Interviewer: The starting design is a nanobody against the bacterial glycogen accumulation regulator GarA.

The target sequence is: MNEYQSSEVETDESRACLVLEDGGRLELTGDEIVIGRMDPLEDIHPDIDLGALGGLEMGVSRRHAAIFLEDEKFSLEDLGSANGTIINRERVQAGDRVTLNEGDVIYLGRFKAVFQASHNDGGSL

The nanobody sequence is: EVQLVESGGGVVQPGGSLRLSCVASRIISSLDNAAWYRQTPGNQRDWLATIYRKNIIGYADSVKGRFTVSRDNAKNTVYLQMNSLRPEDTALYYCRDTFRDYWGQGTLVTVSS

The predicted pose of the binder on its target:
Amino acid sequence: MNEYQSSEVETDESRACLVLEDGGRLELTGDEIVIGRMDPLEDIHPDIDLGALGGLEMGVSRRHAAIFLEDEKFSLEDLGSANGTIINRERVQAGDRVTLNEGDVIYLGRFKAVFQASHNDGGSL
Amino acid sequence: EVQLVESGGGVVQPGGSLRLSCVASRIISSLDNAAWYRQTPGNQRDWLATIYRKNIIGYADSVKGRFTVSRDNAKNTVYLQMNSLRPEDTALYYCRDTFRDYWGQGTLVTVSS
């Protein structure tokens, strides 16, 4: 019975990343990842702080979105952001949770990232 | 009133390794969001890596696979492990506490060509 759970433990390593417009990568860890801009005056501490990456200029809210890992599937929820969240040209409504798939293009306001699982096909042509 | 101190820079041959340290003063109770940057003469500072809460780590494309960030909370210290160093890695390396927007004074890394 224990082996039913063993192969699911890969959540302790980064199994996904967000690829930034300049090629940088944010390696995702944990089951719930809040993305936004830190605000020291309001004591707001997202798990990923995009402030140092130009998030304010690109319209990223202090609590913008969250990425969840549940049952080996990633999803995203907009946390009531001011400028919205778009996945593959479709706006995510606040409170809606949308499955993330390999290669999905995400906009947090104007901040662009591409979702990648840990393994891509490596250019098999 | 220096809040962050980088150390560990030096001269190394291509292909070599260095480990940089960034020690925060006791006034900074934790380094929840620490970043590494580097700067060559005449250029702006380039972001290299950030360690966030929950050990989420971001890396710039330029250092992917060669640099690793880690944190030791007991020592209030963040590290940058640099492997497979190249002459183009020669720069002044800075630590930044992005929560408080403090910068260290930098530590020089020279990789001989």
């Amino acid at each position: 019975m224990n082996e039913y759970q063993s192969s699911e433990v890969e959540t302790d390593e980064s199994r996904a990343c967000l690829v930034l417009e300049d090629g940088g990568r944010l390696e995702l860890t944990g089951d719930e990842i809040v993305i936004g801009r830190m605000d020291p005056l309001e004591d707001i501490h997202p798990d990923i702080d995009l402030g140092a990456l130009g998030g304010l200029e690109m319209g990223v809210s202090r609590r913008h979105a969250a990425i969840f890992l549940e049952d080996e599937k990633f999803s995203l929820e907009d946390l009531g952001s001011a400028n919205g969240t778009i996945i593959n040209r479709e706006r995510v409504q606040a409170g809606d949770r949308v499955t993330l798939n390999e290669g999905d293009v995400i906009y947090l306001g104007r901040f662009k990232a591409v979702f990648q699982a840990s393994h891509n096909d490596g250019g098999s042509l | 009133e220096v809040q962050l101190v980088e150390s560990g820079g030096g001269v190394v041959q291509p292909g070599g390794s260095l480990r940089l340290s960034c020690v925060a003063s006791r006034i900074i109770s934790s380094l929840d969001n620490a970043a590494w940057y580097r700067q060559t003469p005449g250029n702006q500072r380039d972001w290299l890596a950030t360690i966030y809460r929950k050990n989420i780590i971001g890396y710039a494309d330029s250092v992917k696979g060669r640099f690793t960030v880690s944190r030791d909370n007991a020592k209030n210290t963040v590290y940058l492990q640099m492997n497979s160093l190249r002459p183009e890695d020669t720069a002044l390396y800075y630590c930044r506490d992005t929560f408080r927007d403090y910068w260290g004074q930098g530590t020089l890394v020279t990789v001989s060509s």

How does it sit?

Designer: All structures and effects here are computed, by comparing predicted interfaces, and none is measured. Numbering runs sequentially along each chain, without an antibody scheme.

The binder's CDR2 makes most of the contacts. Its I57 and Y59 pair backbone to backbone with the target's strand at E27 and R25. Its Y52 and I56 lean on target I48, while R53 and K54 form salt bridges with target D47. In CDR3, F99 covers target M38, P40 and H45, and framework W47 rests against target L53. This design is our initial baseline.

Interviewer: What does the binder replacement F99R do in CDR3?

Designer: The predicted effect is essentially neutral, so the baseline stays. Arginine keeps the contact with target M38 but gives up P40 and H45. The contacts don't explain why that costs so little.

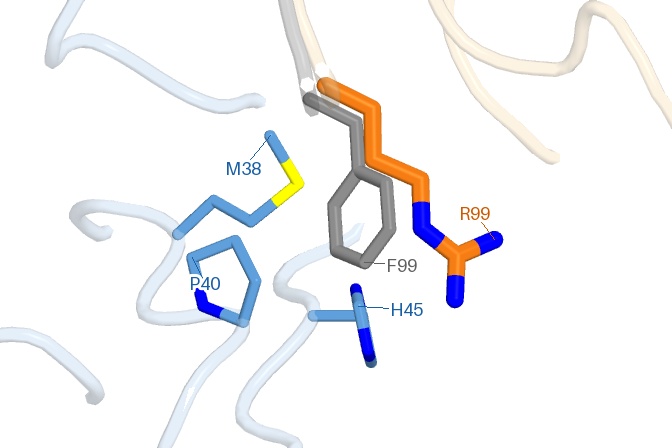
F99R near target M38, P40 and H45, with the old side chain gray, the new one orange and target residues blue. In every panel, a dashed line is a polar contact in that particular model; a bond that most other predictions lack is treated as absent in the text.

Interviewer: And its neighbor, T98S?

Designer: Strongly negative, by prediction. Threonine touches target A52, and with serine the model finds no reliable placement for the binder. The missing methyl group may supply contact or steady CDR3.

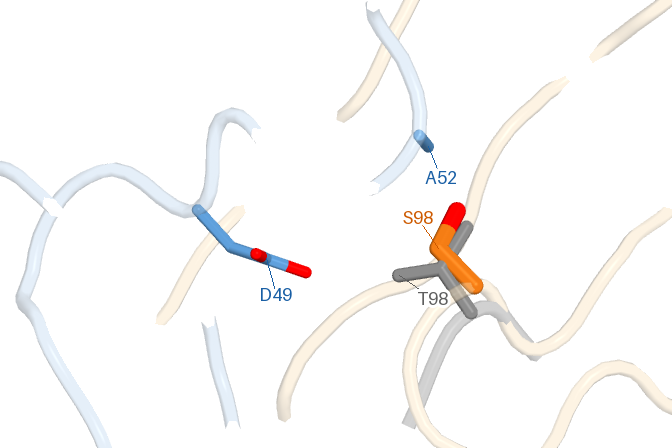
T98S laid onto the earlier pose, beside target D49 and A52.

Interviewer: What about Y52L, in CDR2?

Designer: The predicted effect is negative and large. Tyrosine lies against target I48 and D49, whereas the leucine mutant has no dependable pose. Leucine is hydrophobic, but probably cannot reproduce the ring's broad, flat surface.

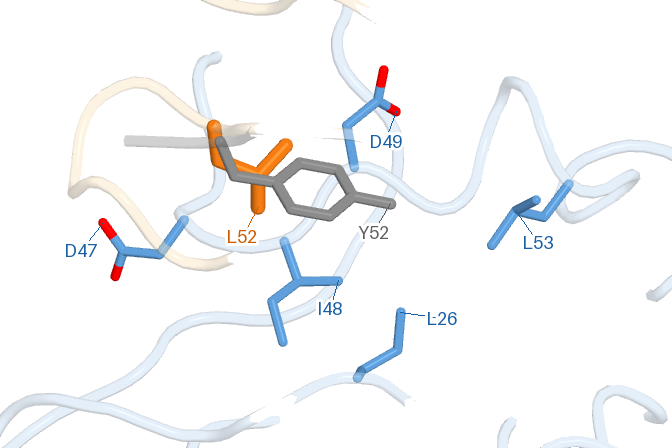
Y52L laid onto the earlier pose, near target L26, I48, D49 and L53.

Interviewer: How does G58Y fare?

Designer: Its predicted effect is sharply negative. Glycine only grazes target R25 and L26, and the mutant's placement is uncertain. Position 58 lies between the binder residues that pair with the target strand, where a bulky ring could force the backbones apart.

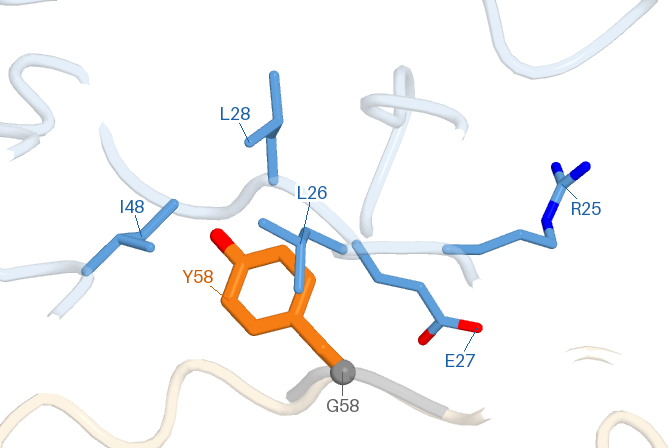
G58Y laid onto the earlier pose, along target R25, L26, E27 and L28.

Interviewer: What happens with I56V, also in CDR2?

Designer: The prediction shows a large negative effect. Isoleucine reaches target I33 and I48, while valine, a carbon shorter, yields no trustworthy pose. It may lose reach while offering nothing in return.

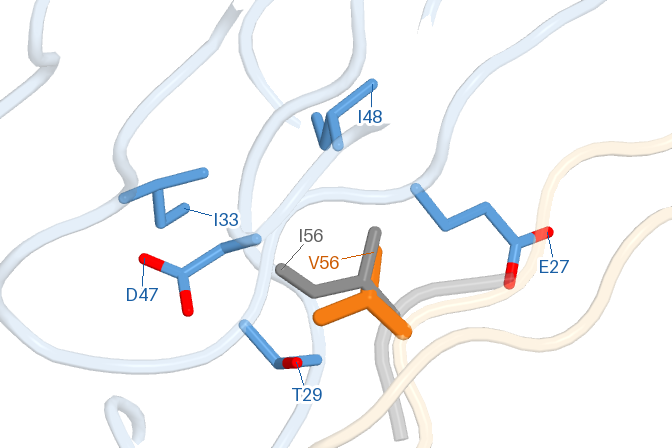
I56V laid onto the earlier pose, near target T29, I33 and I48.

Interviewer: And I56N?

Designer: The predicted effect is strongly positive, and this mutant becomes the baseline. Asparagine keeps the contacts with target I33 and I48 and adds a hydrogen bond to the backbone of T29. Its amide appears to suit a spot where hydrophobic side chains border an available backbone group. Elsewhere, binder K54 loses its own backbone bond to T29, and binder K64 is no longer close to the like charge of target R25.

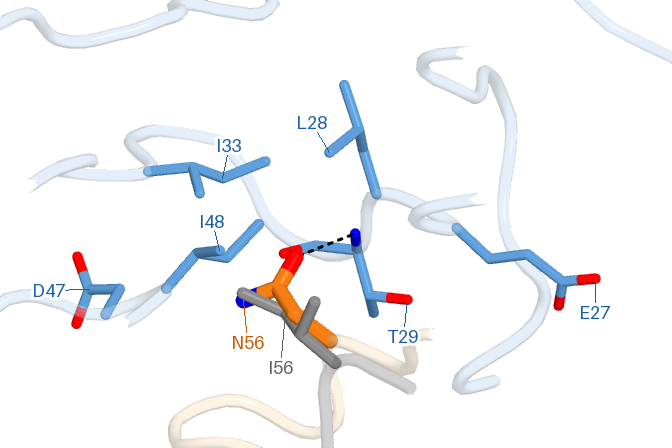
I56N among target T29, I33, D47 and I48.

Interviewer: With N56 in place, what does F99W do?

Designer: Its predicted effect is positive, so W99 joins the baseline. Tryptophan retains phenylalanine's contacts with target M38, P40 and H45 and extends to D39, D43 and I44. Covering more of this loop plausibly outweighs the changes elsewhere: binder N33 leaves M38, binder N56 leaves I33, and binder K64 again approaches the positive charge of R25.

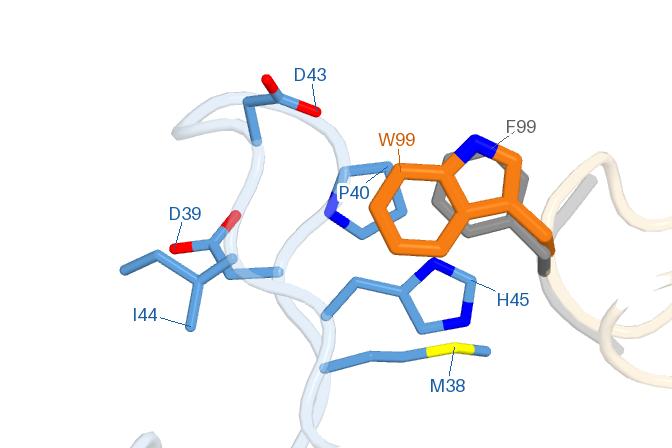
F99W beside target M38, D39, P40, D43, I44 and H45.

Interviewer: What about W99M from there?

Designer: That has a large negative predicted effect. Of the loop that tryptophan covers, methionine touches only target M38 and H45. Hydrogen bonds present in this baseline also go, from binder N33 to H45 and from binder K64 to the G23 backbone. A slim, flexible chain seems a poor substitute for the wide indole ring.

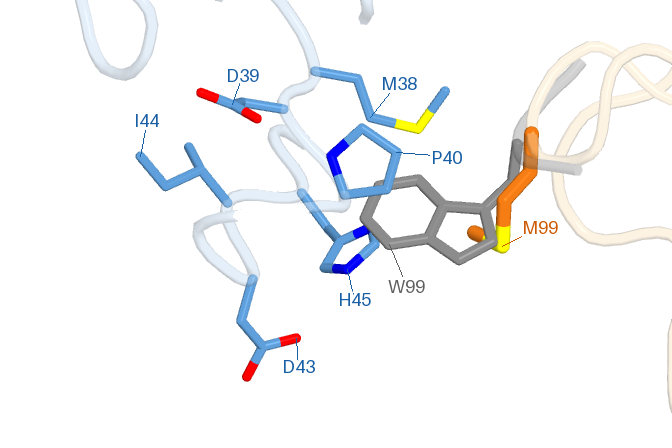
W99M beside the target loop bearing M38, P40, D43 and H45.

Interviewer: Back in CDR2, how does R53N compare?

Designer: Here the predicted effect is negative. Arginine lies along target H45 and hydrogen-bonds to its backbone, while the shorter asparagine touches D47 instead. Binder N33 also loses its bond to H45, and W99 loses P40 and D43, suggesting that arginine helps seat this whole target loop.

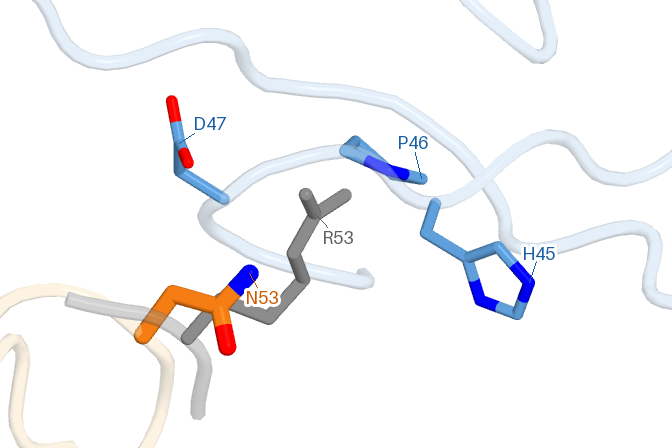
R53N near target H45, P46 and D47.

Interviewer: What does Y52H give?

Designer: A strongly negative predicted effect. Tyrosine's contacts with target I48 and D49 give way to an unresolved binding pose. Histidine is aromatic, but its smaller, more polar ring may be a poor partner for I48.

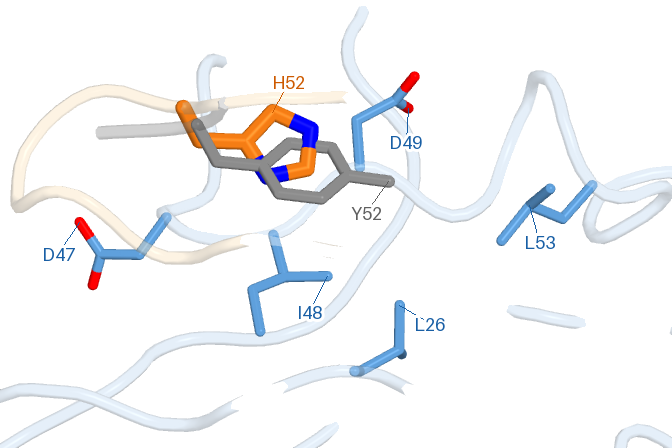
Y52H laid onto the earlier pose, near target L26, I48, D49 and L53.

Interviewer: And N55Y, in the same binder loop?

Designer: The effect is predicted to be heavily negative. N55 hydrogen-bonds to target T29 through its own backbone, and the mutant cannot be placed with confidence. Tyrosine has the same backbone atoms, so the contact alone doesn't explain this. Asparagine may favor a turn shape that tyrosine adopts less readily.

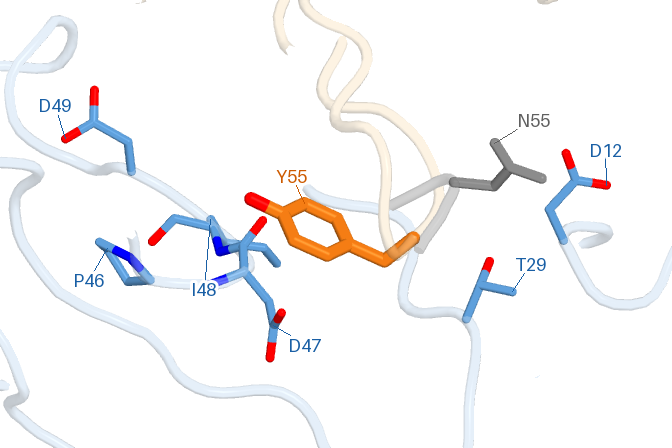
N55Y laid onto the earlier pose, near target D12, T29 and D47.

Interviewer: How does R53W turn out?

Designer: Its predicted effect is large and negative. Arginine's hold on target H45 disappears, tryptophan only brushes D47, and the binder shifts. Binder N33, K54 and N55 lose their hydrogen bonds to target H45, E32 and T29, respectively. Taken with the asparagine mutant, this suggests the site favors a long, flexible hydrogen-bond donor.

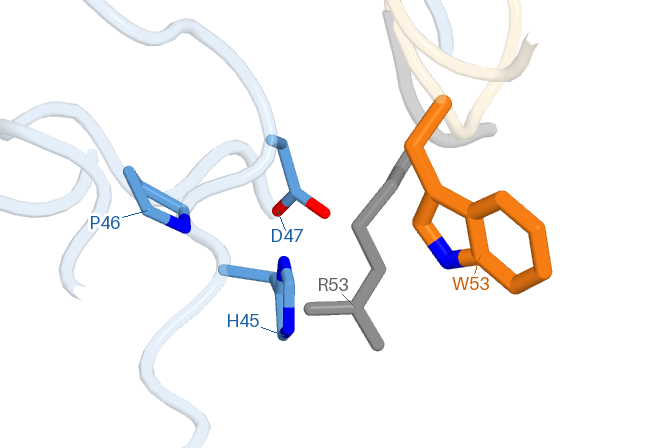
R53W near target H45, P46 and D47.

Interviewer: What about Y52F?

Designer: The predicted effect is positive, and F52 is carried into the baseline. Like tyrosine, phenylalanine rests against target I48 and D49. Binder R53 gains a backbone-to-backbone hydrogen bond with D47, though binder K64 loses its bond to G23. The ring appears to be what matters, and dropping the hydroxyl may let CDR2 settle more comfortably.

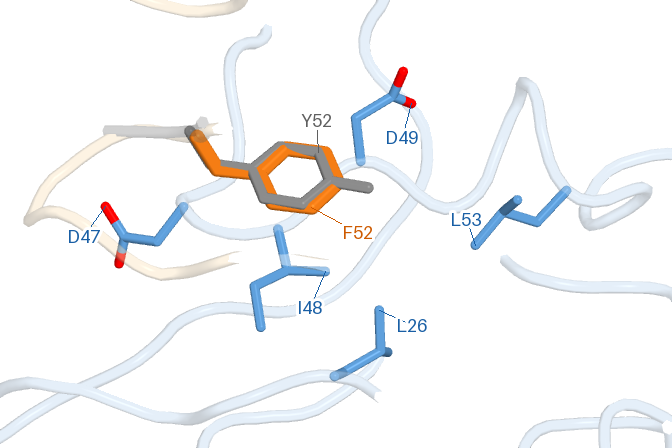
Y52F near target L26, D47, I48, D49 and L53.

Interviewer: On that baseline, what does K54T do?

Designer: It is predicted to have a strongly negative effect. Lysine forms a salt bridge with target D47 and a hydrogen bond to the E32 backbone. Threonine loses both, although it still touches D47 and bonds to its backbone.

The binder shifts, bringing its N33 to target D49 and its F52 to L26, but R53 loses its backbone bond with D47, and W99 leaves D43 and I44. The new contacts apparently cannot make up for lysine's reach and charge.

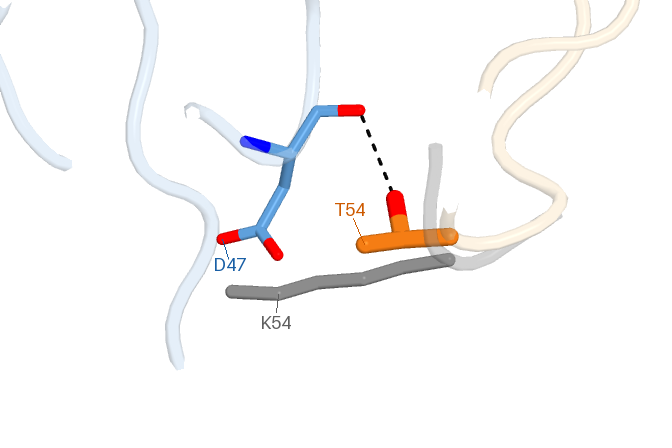
K54T beside target D47, with the old binder laid onto the new pose.

Interviewer: And N56A?

Designer: Negative by a wide margin, in the prediction. Alanine has no amide to bond with the target's T29 backbone and less reach toward I48, and no convincing pose emerges. As with valine, a short nonpolar side chain seems to offer too little here.

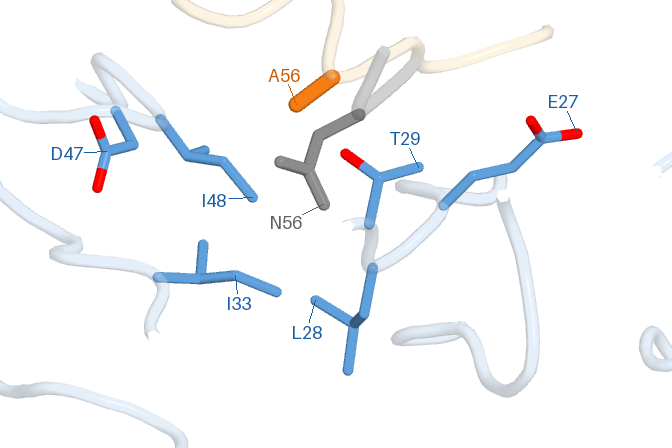
N56A near target T29, I33, D47 and I48.

Interviewer: How about G58S?

Designer: The predicted effect is strongly negative. Glycine makes only slight contact with target R25 and L26, yet serine leaves the binder without a reliable position. Since small and large side chains both fare poorly, the strand pairing may need glycine's clearance or its backbone freedom.

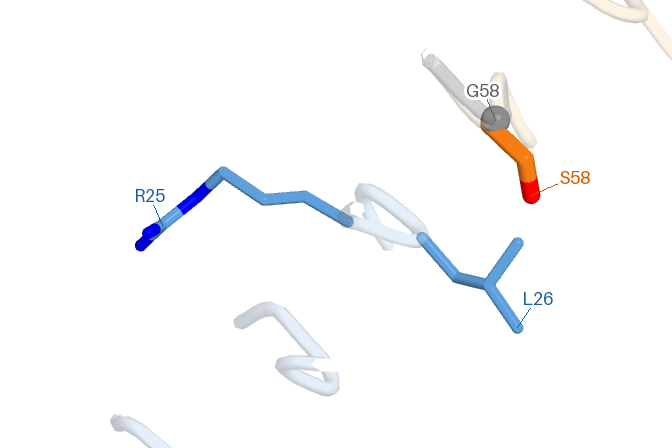
G58S laid onto the earlier pose, beside target R25 and L26.

Interviewer: What does F52R do?

Designer: It brings a large negative predicted effect. Phenylalanine sits against target I48 and D49, but the arginine mutant has no credible pose. Although the nearby aspartates might seem to invite a positive charge, this position appears to need a six-membered aromatic ring.

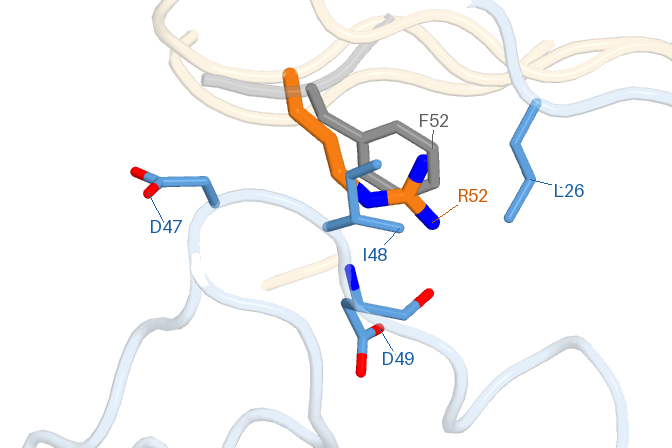
F52R laid onto the earlier pose, near target L26, D47, I48 and D49.

Interviewer: Which design comes out best overall?

Designer: The one combining I56N, F99W and Y52F. Its modelled interface is confident, and the predicted effect relative to the start is strongly positive, though whether it really binds is unknown.

Its sequence is: EVQLVESGGGVVQPGGSLRLSCVASRIISSLDNAAWYRQTPGNQRDWLATIFRKNNIGYADSVKGRFTVSRDNAKNTVYLQMNSLRPEDTALYYCRDTWRDYWGQGTLVTVSS

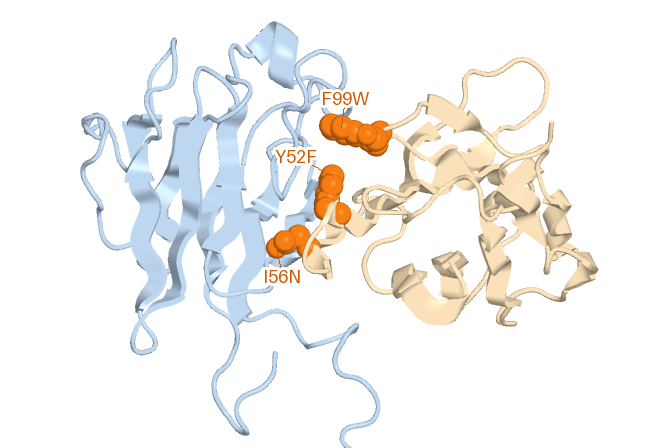
The final complex, with the target pale blue, the binder pale orange and side chains that differ from the start as orange spheres.

Interviewer: So what does this target want from a binder?

Designer: The predictions favor a CDR2 whose backbone pairs with target R25 and E27, with glycine at binder position 58. They favor phenylalanine at 52 against target I48 and D49, and asparagine at 56, touching I48 while bonding to the T29 backbone. Long, positively charged side chains suit the next patch: binder R53 along target H45, and binder K54 reaching D47 and the E32 backbone. In CDR3, the broad ring of W99 is preferred across the target loop from M38 to H45.

Binder N55 and T98 are best retained, though the reasons are less clear. The predictions argue against adding a side chain at 58, using leucine, histidine or arginine at 52, placing short nonpolar residues at 56, and trading away the reach and charge at 53 and 54.